The surface that this antibody Fv covers on its target, a bacterial 8-oxo-dGTP diphosphatase, is made largely of loops and the strands beside them. It mixes charged side chains with exposed aromatic ones.

Target sequence: MRSVRVSAAVIRDGDKILAAERGYGEYRGFWEFPGGKREEGESGEDAIIREIKEELGVTIETDGFIATIEHDYPDFHLIMDCYYAHVVEGVIKANEHMALRWISVDEIEGLEWLPADWKVLPFVREKAMHLEDSELNSEHIQKR

Starting Fv sequence: VH: QITLKESGPTLVKPTQTLTLTCTVSGFSLTEGAVHWIRQPPGKALEWLGVINSIGKPMYNAAFMSRLTITKDNSKNQVVLTMNNMDPVDTATYYCARLNQAHDSLAYWGQGTLVTVSS VL: DIQMTQSPSSLSASVGDRVTITCKASQDVMDGLAWYQQKPGKAPKLLIYDASSRHTGVPDRFSGSGYGTDFTFTISSLQPEDIATYFCQQNRGESITFGQGTKLEIK

All structures and binding effects here are computed estimates, and only experiments could confirm them. Binder residues are marked HC for the heavy chain or LC for the light chain, and unmarked residues belong to the target. Numbering runs sequentially along each chain and follows no antibody scheme. The baseline is the best design so far, and each round starts from it.

Round 1 changes LC glutamate 94 to aspartate, in CDR-L3. The glutamate lies against target Arg28 and forms a salt bridge with it. The variant's predicted affinity is seemingly lower than the baseline's, and the mutation is dropped. Aspartate keeps the salt bridge but loses the packing, while HC Gln100 picks up a contact with Tyr73. With one methylene fewer, the side chain probably still delivers its charge but cannot lie along the arginine.

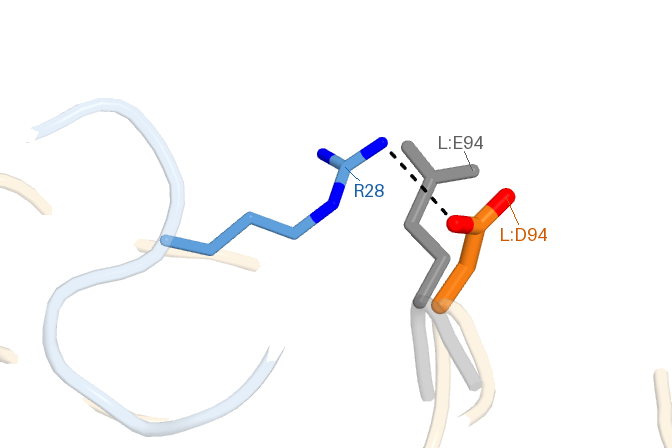
LC glutamate 94 to aspartate beside target Arg28, with the old side chain gray, the new one orange and the target residue blue. The close-ups each come from a single predicted structure, whose polar contacts are dashed; the text counts only contacts that most of the models share.

Round 2 changes HC glutamine 100 to phenylalanine, in CDR-H3. The glutamine touches Phe76 and makes a backbone hydrogen bond to Asp75. The computed effect on binding is about null, so the baseline stands. The ring contacts Arg22, Tyr27, Tyr73, Phe76 and Leu114, but the hydrogen bond is gone. Elsewhere, HC Ile54 reaches Glu112 and HC Asp103 pairs with Arg22, while HC Asn52 leaves Tyr27 and HC Lys56 leaves Phe30. The gains and losses may simply cancel.

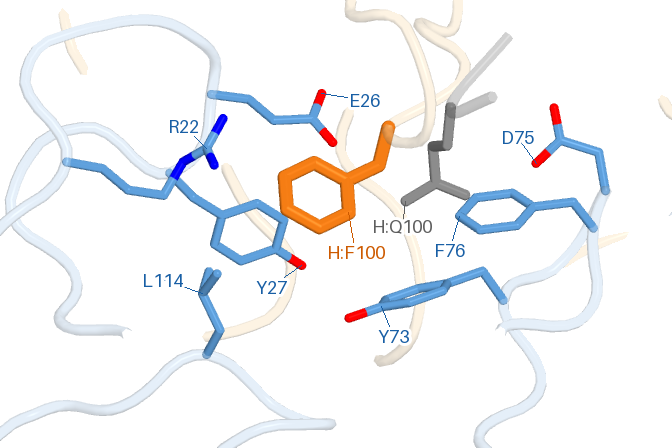
HC glutamine 100 to phenylalanine, among target Arg22, Tyr27, Tyr73, Asp75, Phe76 and Leu114.

Round 3 changes LC methionine 30 to tyrosine, at a CDR-L1 position that rests on Glu96. For this variant, modelled binding probably persists unchanged, and methionine stays. Tyrosine gives up the Glu96 contact for a hydrogen bond to the backbone of Asn95, apparently an even trade.

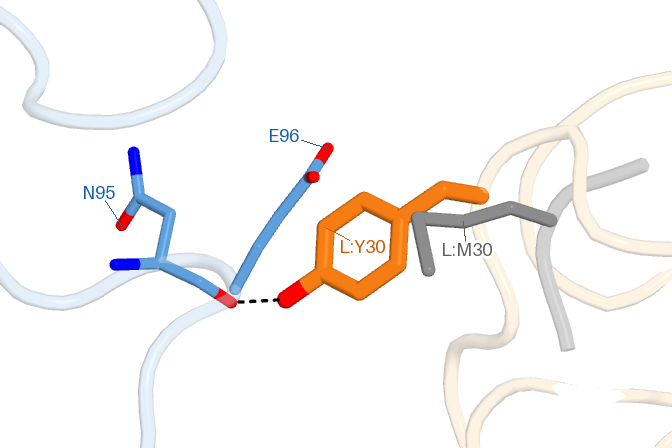
LC methionine 30 to tyrosine, near target Asn95 and Glu96.

Round 4 changes HC tyrosine 107 to phenylalanine, at the end of CDR-H3, where the tyrosine only grazes Asp75. The mutant honestly looks like a wash in the prediction and is not kept. Phenylalanine makes the same marginal contact, which suggests that the hydroxyl contributes little to the interface.

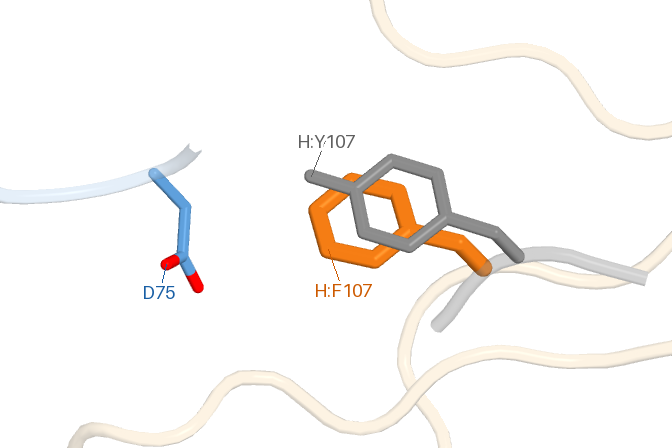
HC tyrosine 107 to phenylalanine, with target Asp75.

Round 5 changes HC methionine 58 to phenylalanine, in CDR-H2, where the methionine sits against Glu26 and Arg28. Predicted effect on the binder's hold: far tighter. This variant becomes the baseline. The ring lies on Arg28, Gly29 and Met98, and the binder shifts on the target. HC Ala33 exchanges its packing on Glu26 for a backbone hydrogen bond, HC Asn52 leaves Tyr27 and bonds to the Arg28 backbone, HC Ile54 reaches Glu112, and HC Phe27 comes off Pro74. A flat, rigid ring plausibly suits a patch where glycine leaves the backbone exposed beside a methionine. Some of the gain may also come from the new hydrogen bonds.

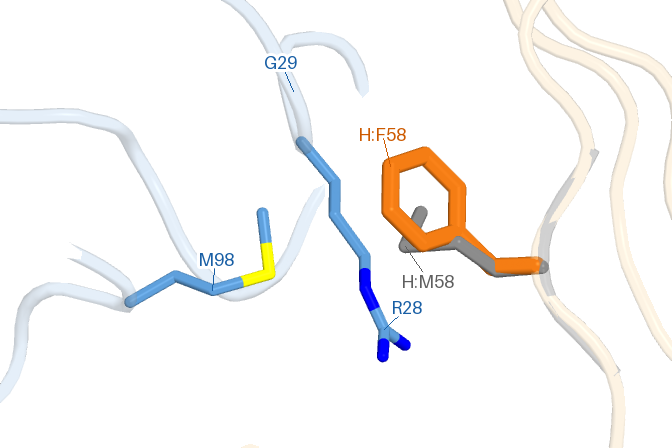
HC methionine 58 to phenylalanine, with the old binder laid onto the new pose, beside target Arg28, Gly29 and Met98.

Round 6 combines HC arginine 97 to asparagine, LC tyrosine 49 to glutamate and LC arginine 92 to tyrosine. In the baseline, HC Arg97 of CDR-H3 forms a salt bridge with Asp75, the framework residue LC Tyr49 hydrogen-bonds to Arg2, and LC Arg92 of CDR-L3 leans on Tyr24. Benchmarked against the baseline, the variant ranks far lower for predicted binding, and all three mutations are discarded. No reliable bound arrangement emerges, so there are no new contacts to read. Removing the charge partner of Asp75 is one possible cause, but the loss cannot be assigned to any single mutation.

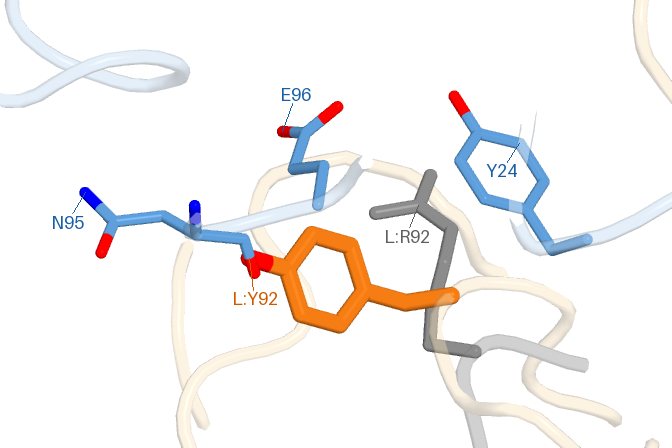
LC arginine 92 to tyrosine, with target Tyr24, Asn95 and Glu96.

Round 7 changes HC glycine 32 to tyrosine, in CDR-H1, where the glycine hardly reaches Glu26. Computed affinity is seemingly higher than the baseline's, and the tyrosine is carried forward. It settles against Pro74 and Asp75 and hydrogen-bonds to the aspartate. The likely benefit is that a position with no side chain now engages this target loop, since an aromatic ring pairs well with proline and a hydroxyl can donate to a carboxylate.

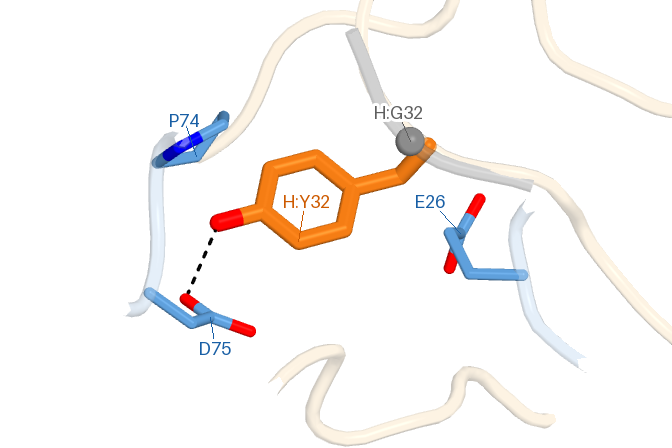
HC glycine 32 to tyrosine, with target Glu26, Pro74 and Asp75.

Round 8 combines HC isoleucine 54 to leucine, HC alanine 101 to phenylalanine and LC methionine 30 to arginine. Beforehand, HC Ile54 of CDR-H2 touches Phe30 and Glu112, HC Ala101 of CDR-H3 touches Phe76, and LC Met30 touches Glu96. The predicted effect on binding is favorable, and all three mutations enter the baseline. HC Leu54 keeps the same partners, while HC Phe101 extends beyond Phe76 to Arg2 and Val4. LC Arg30 stays against Glu96 and forms salt bridges with it and with the helical residues Glu51 and Glu54. Both the added nonpolar contact and the positive charge in an acidic cluster could help, but this round does not separate them.

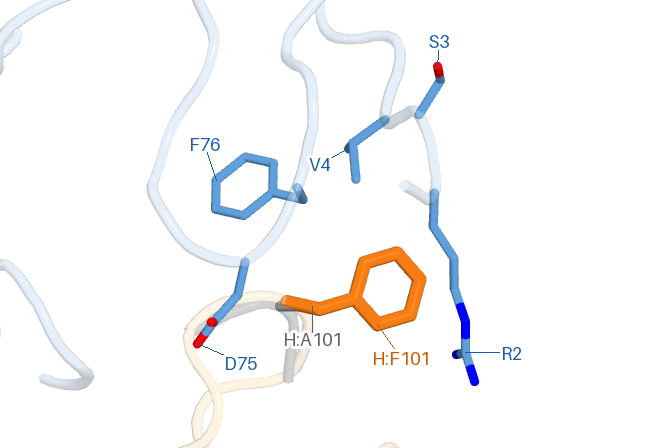
HC alanine 101 to phenylalanine, with target Arg2, Ser3, Val4, Asp75 and Phe76.

Round 9 changes HC phenylalanine 101 to leucine, replacing the ring that meets Arg2, Val4 and Phe76. For this variant, predicted binding probably stays about where it is, and phenylalanine remains. Leucine holds Arg2 and Phe76 but falls short of Val4. Neither that contact nor aromaticity appears essential here.

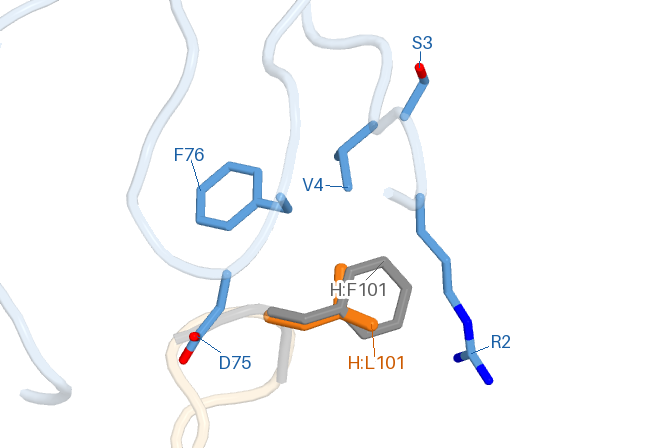
HC phenylalanine 101 to leucine, near target Arg2, Val4 and Phe76.

Round 10 changes LC asparagine 91 to isoleucine, at a CDR-L3 position that just brushes Tyr24. In the model, this mutant looks like neither a gain nor a loss, so it is set aside. Isoleucine touches Tyr24 just as faintly, probably too faintly for the change in polarity to matter.

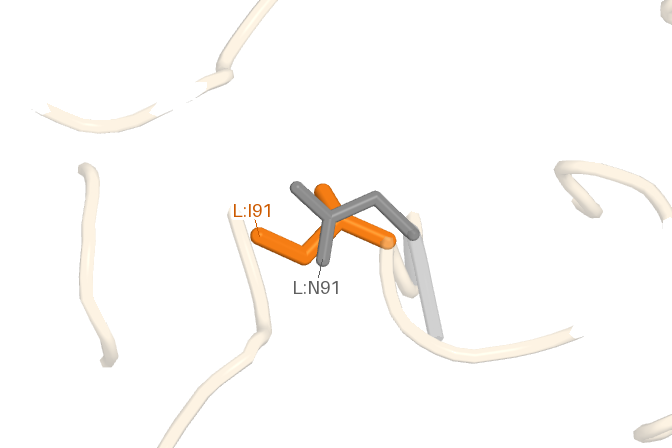
LC asparagine 91 to isoleucine, with no target residue close enough to be drawn.

Round 11 changes HC glutamine 100 to phenylalanine again, on the current baseline. The glutamine now nestles among Glu26, Tyr27, Pro74, Asp75 and Phe76, with its backbone hydrogen bond to Asp75 in place. Expected effect on the binder's hold: looser. Glutamine stays. The ring contacts only Asp75 and Phe76, and the hydrogen bond disappears. HC Tyr32 also trades packing on Asp75 for Glu26, and LC Tyr49 loses its bond to Arg2. The broad contacts that may have compensated in round 2 do not form, perhaps because the shifted pose and bulkier neighbors leave less room for a rigid ring.

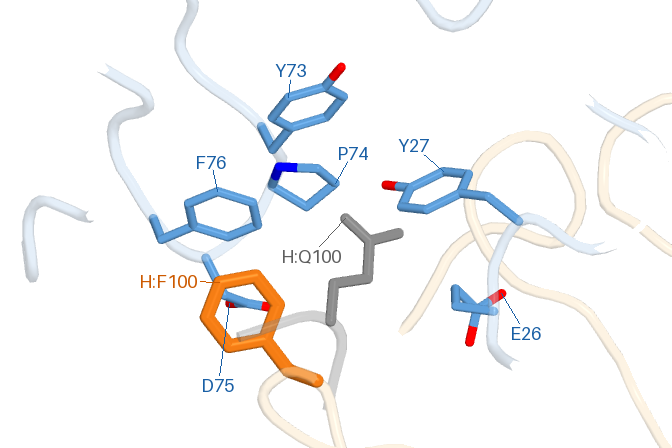
HC glutamine 100 to phenylalanine, among target Glu26, Tyr27, Tyr73, Pro74, Asp75 and Phe76.

Round 12 changes LC serine 95 to asparagine, at a CDR-L3 position with no lasting target contact. Set against the baseline, the variant ranks about equally for computed binding and is not adopted. Asparagine finds no stable partner either, which likely explains the tie.

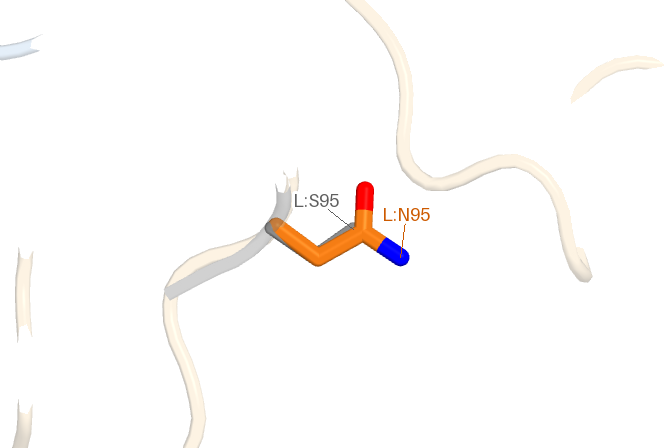
LC serine 95 to asparagine, with no target residue near enough to show.

Round 13 changes HC glutamine 100 to methionine. The glutamine spans the space from Glu26 and Tyr27 to Pro74, Asp75 and Phe76. The modelled effect on binding is essentially null, and the baseline holds. Methionine preserves all of those contacts and the backbone hydrogen bond to Asp75, and adds Tyr73, while HC Tyr32 gains a contact with Glu26. A flexible, unbranched shape seems to matter more here than the side-chain amide.

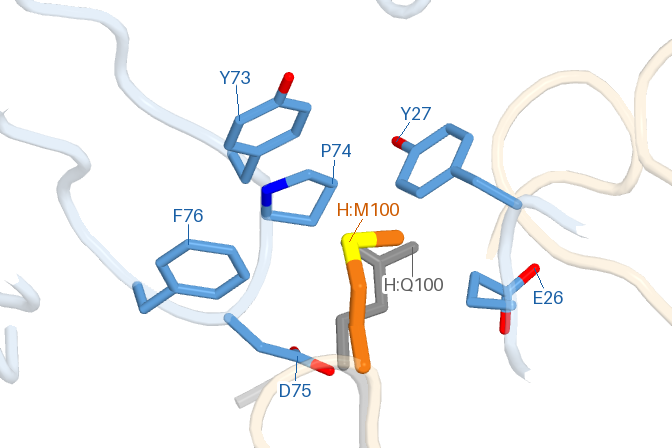
HC glutamine 100 to methionine, among target Glu26, Tyr27, Tyr73, Pro74, Asp75 and Phe76.

Round 14 changes LC arginine 92 to leucine, where the arginine rests against Tyr24. Binding probably carries on unchanged, according to the prediction, and arginine is retained. Leucine also rests on Tyr24, although LC Arg30 loses its packing against Glu96. The Tyr24 contact apparently relies on the hydrocarbon part of the side chain more than on its charge.

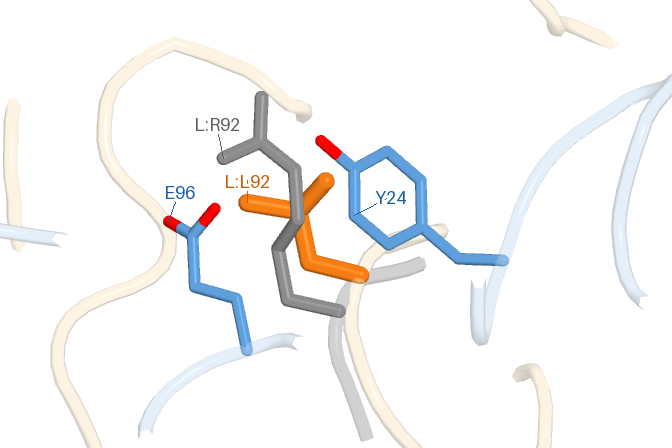
LC arginine 92 to leucine, with target Tyr24 and Glu96.

Round 15 changes HC glutamate 31 to tyrosine, at a CDR-H1 position touching Pro74. Honestly, the computed result looks like a draw, and glutamate stays. Tyrosine touches the same proline and gains no other partner, so its extra bulk probably goes unused.

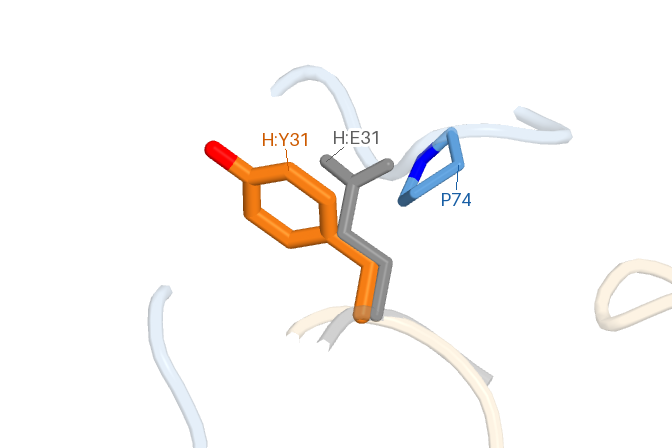
HC glutamate 31 to tyrosine, beside target Pro74.

Round 16 changes HC phenylalanine 58 to threonine, replacing the ring that covers Arg28, Gly29 and Met98. Compared with the baseline, the variant ranks lower for predicted binding and is dropped. Threonine reaches only Arg28. Methionine at this position also misses Gly29 and Met98, which supports the inference that covering them is part of phenylalanine's advantage.

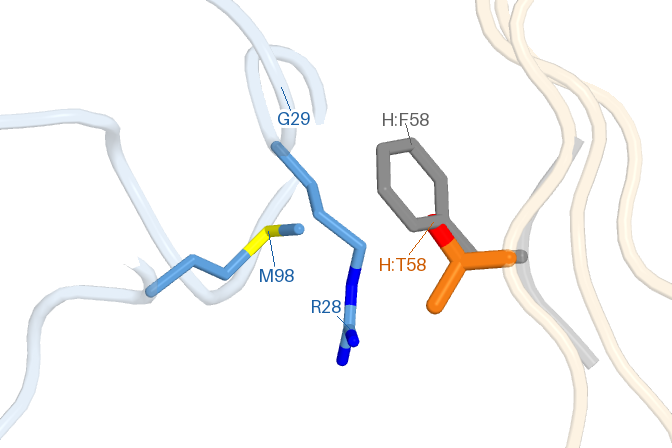
HC phenylalanine 58 to threonine, with target Arg28, Gly29 and Met98.

The best design overall is the baseline set in round 8, which is predicted to bind far better than the start. Its mutations give it HC Tyr32, HC Leu54, HC Phe58, HC Phe101 and LC Arg30, and its interface is modelled with confidence.

Final Fv sequence: VH: QITLKESGPTLVKPTQTLTLTCTVSGFSLTEYAVHWIRQPPGKALEWLGVINSLGKPFYNAAFMSRLTITKDNSKNQVVLTMNNMDPVDTATYYCARLNQFHDSLAYWGQGTLVTVSS VL: DIQMTQSPSSLSASVGDRVTITCKASQDVRDGLAWYQQKPGKAPKLLIYDASSRHTGVPDRFSGSGYGTDFTFTISSLQPEDIATYFCQQNRGESITFGQGTKLEIK

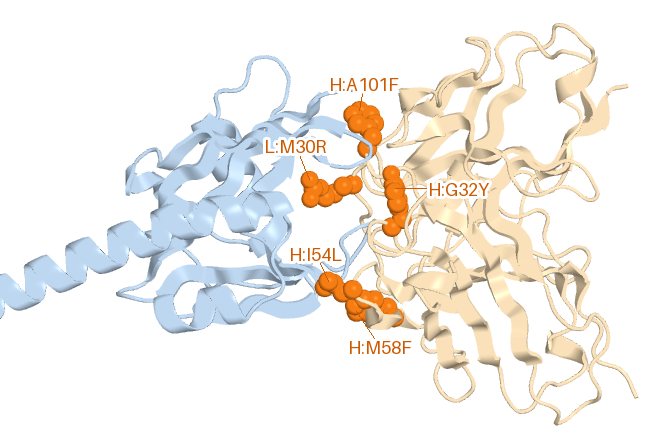
The whole final complex, with the target pale blue, the binder pale orange and the side chains that differ from the start as orange spheres.

The predictions favor a binder that grips two stretches of this target, Tyr24 to Phe30 and Pro74 to Phe76. The clearest preferences are for phenylalanine at HC 58, covering Arg28, Gly29 and Met98, and for tyrosine at HC 32, against Pro74 and Asp75. Between the two stretches, HC 100 suits a flexible glutamine or methionine that preserves the backbone hydrogen bond to Asp75. HC Arg97 supplies a salt bridge to the same aspartate, though it is never varied alone. Leucine at HC 54, a large hydrophobic residue at HC 101 and arginine at LC 30, facing Glu51, Glu54 and Glu96, are favored as a group, with leucine serving about as well as phenylalanine at HC 101.

The predictions argue against a small side chain such as threonine at HC 58, against phenylalanine at HC 100 in the final interface and, at least in the starting pose, against shortening LC Glu94 beside Arg28. They strongly disfavor the combination of HC Asn97, LC Glu49 and LC Tyr92. Little gain is expected from mutations that keep the same partner, as at HC 31 and LC 92, or that barely reach the target if at all, as at HC 107, LC 91 and LC 95.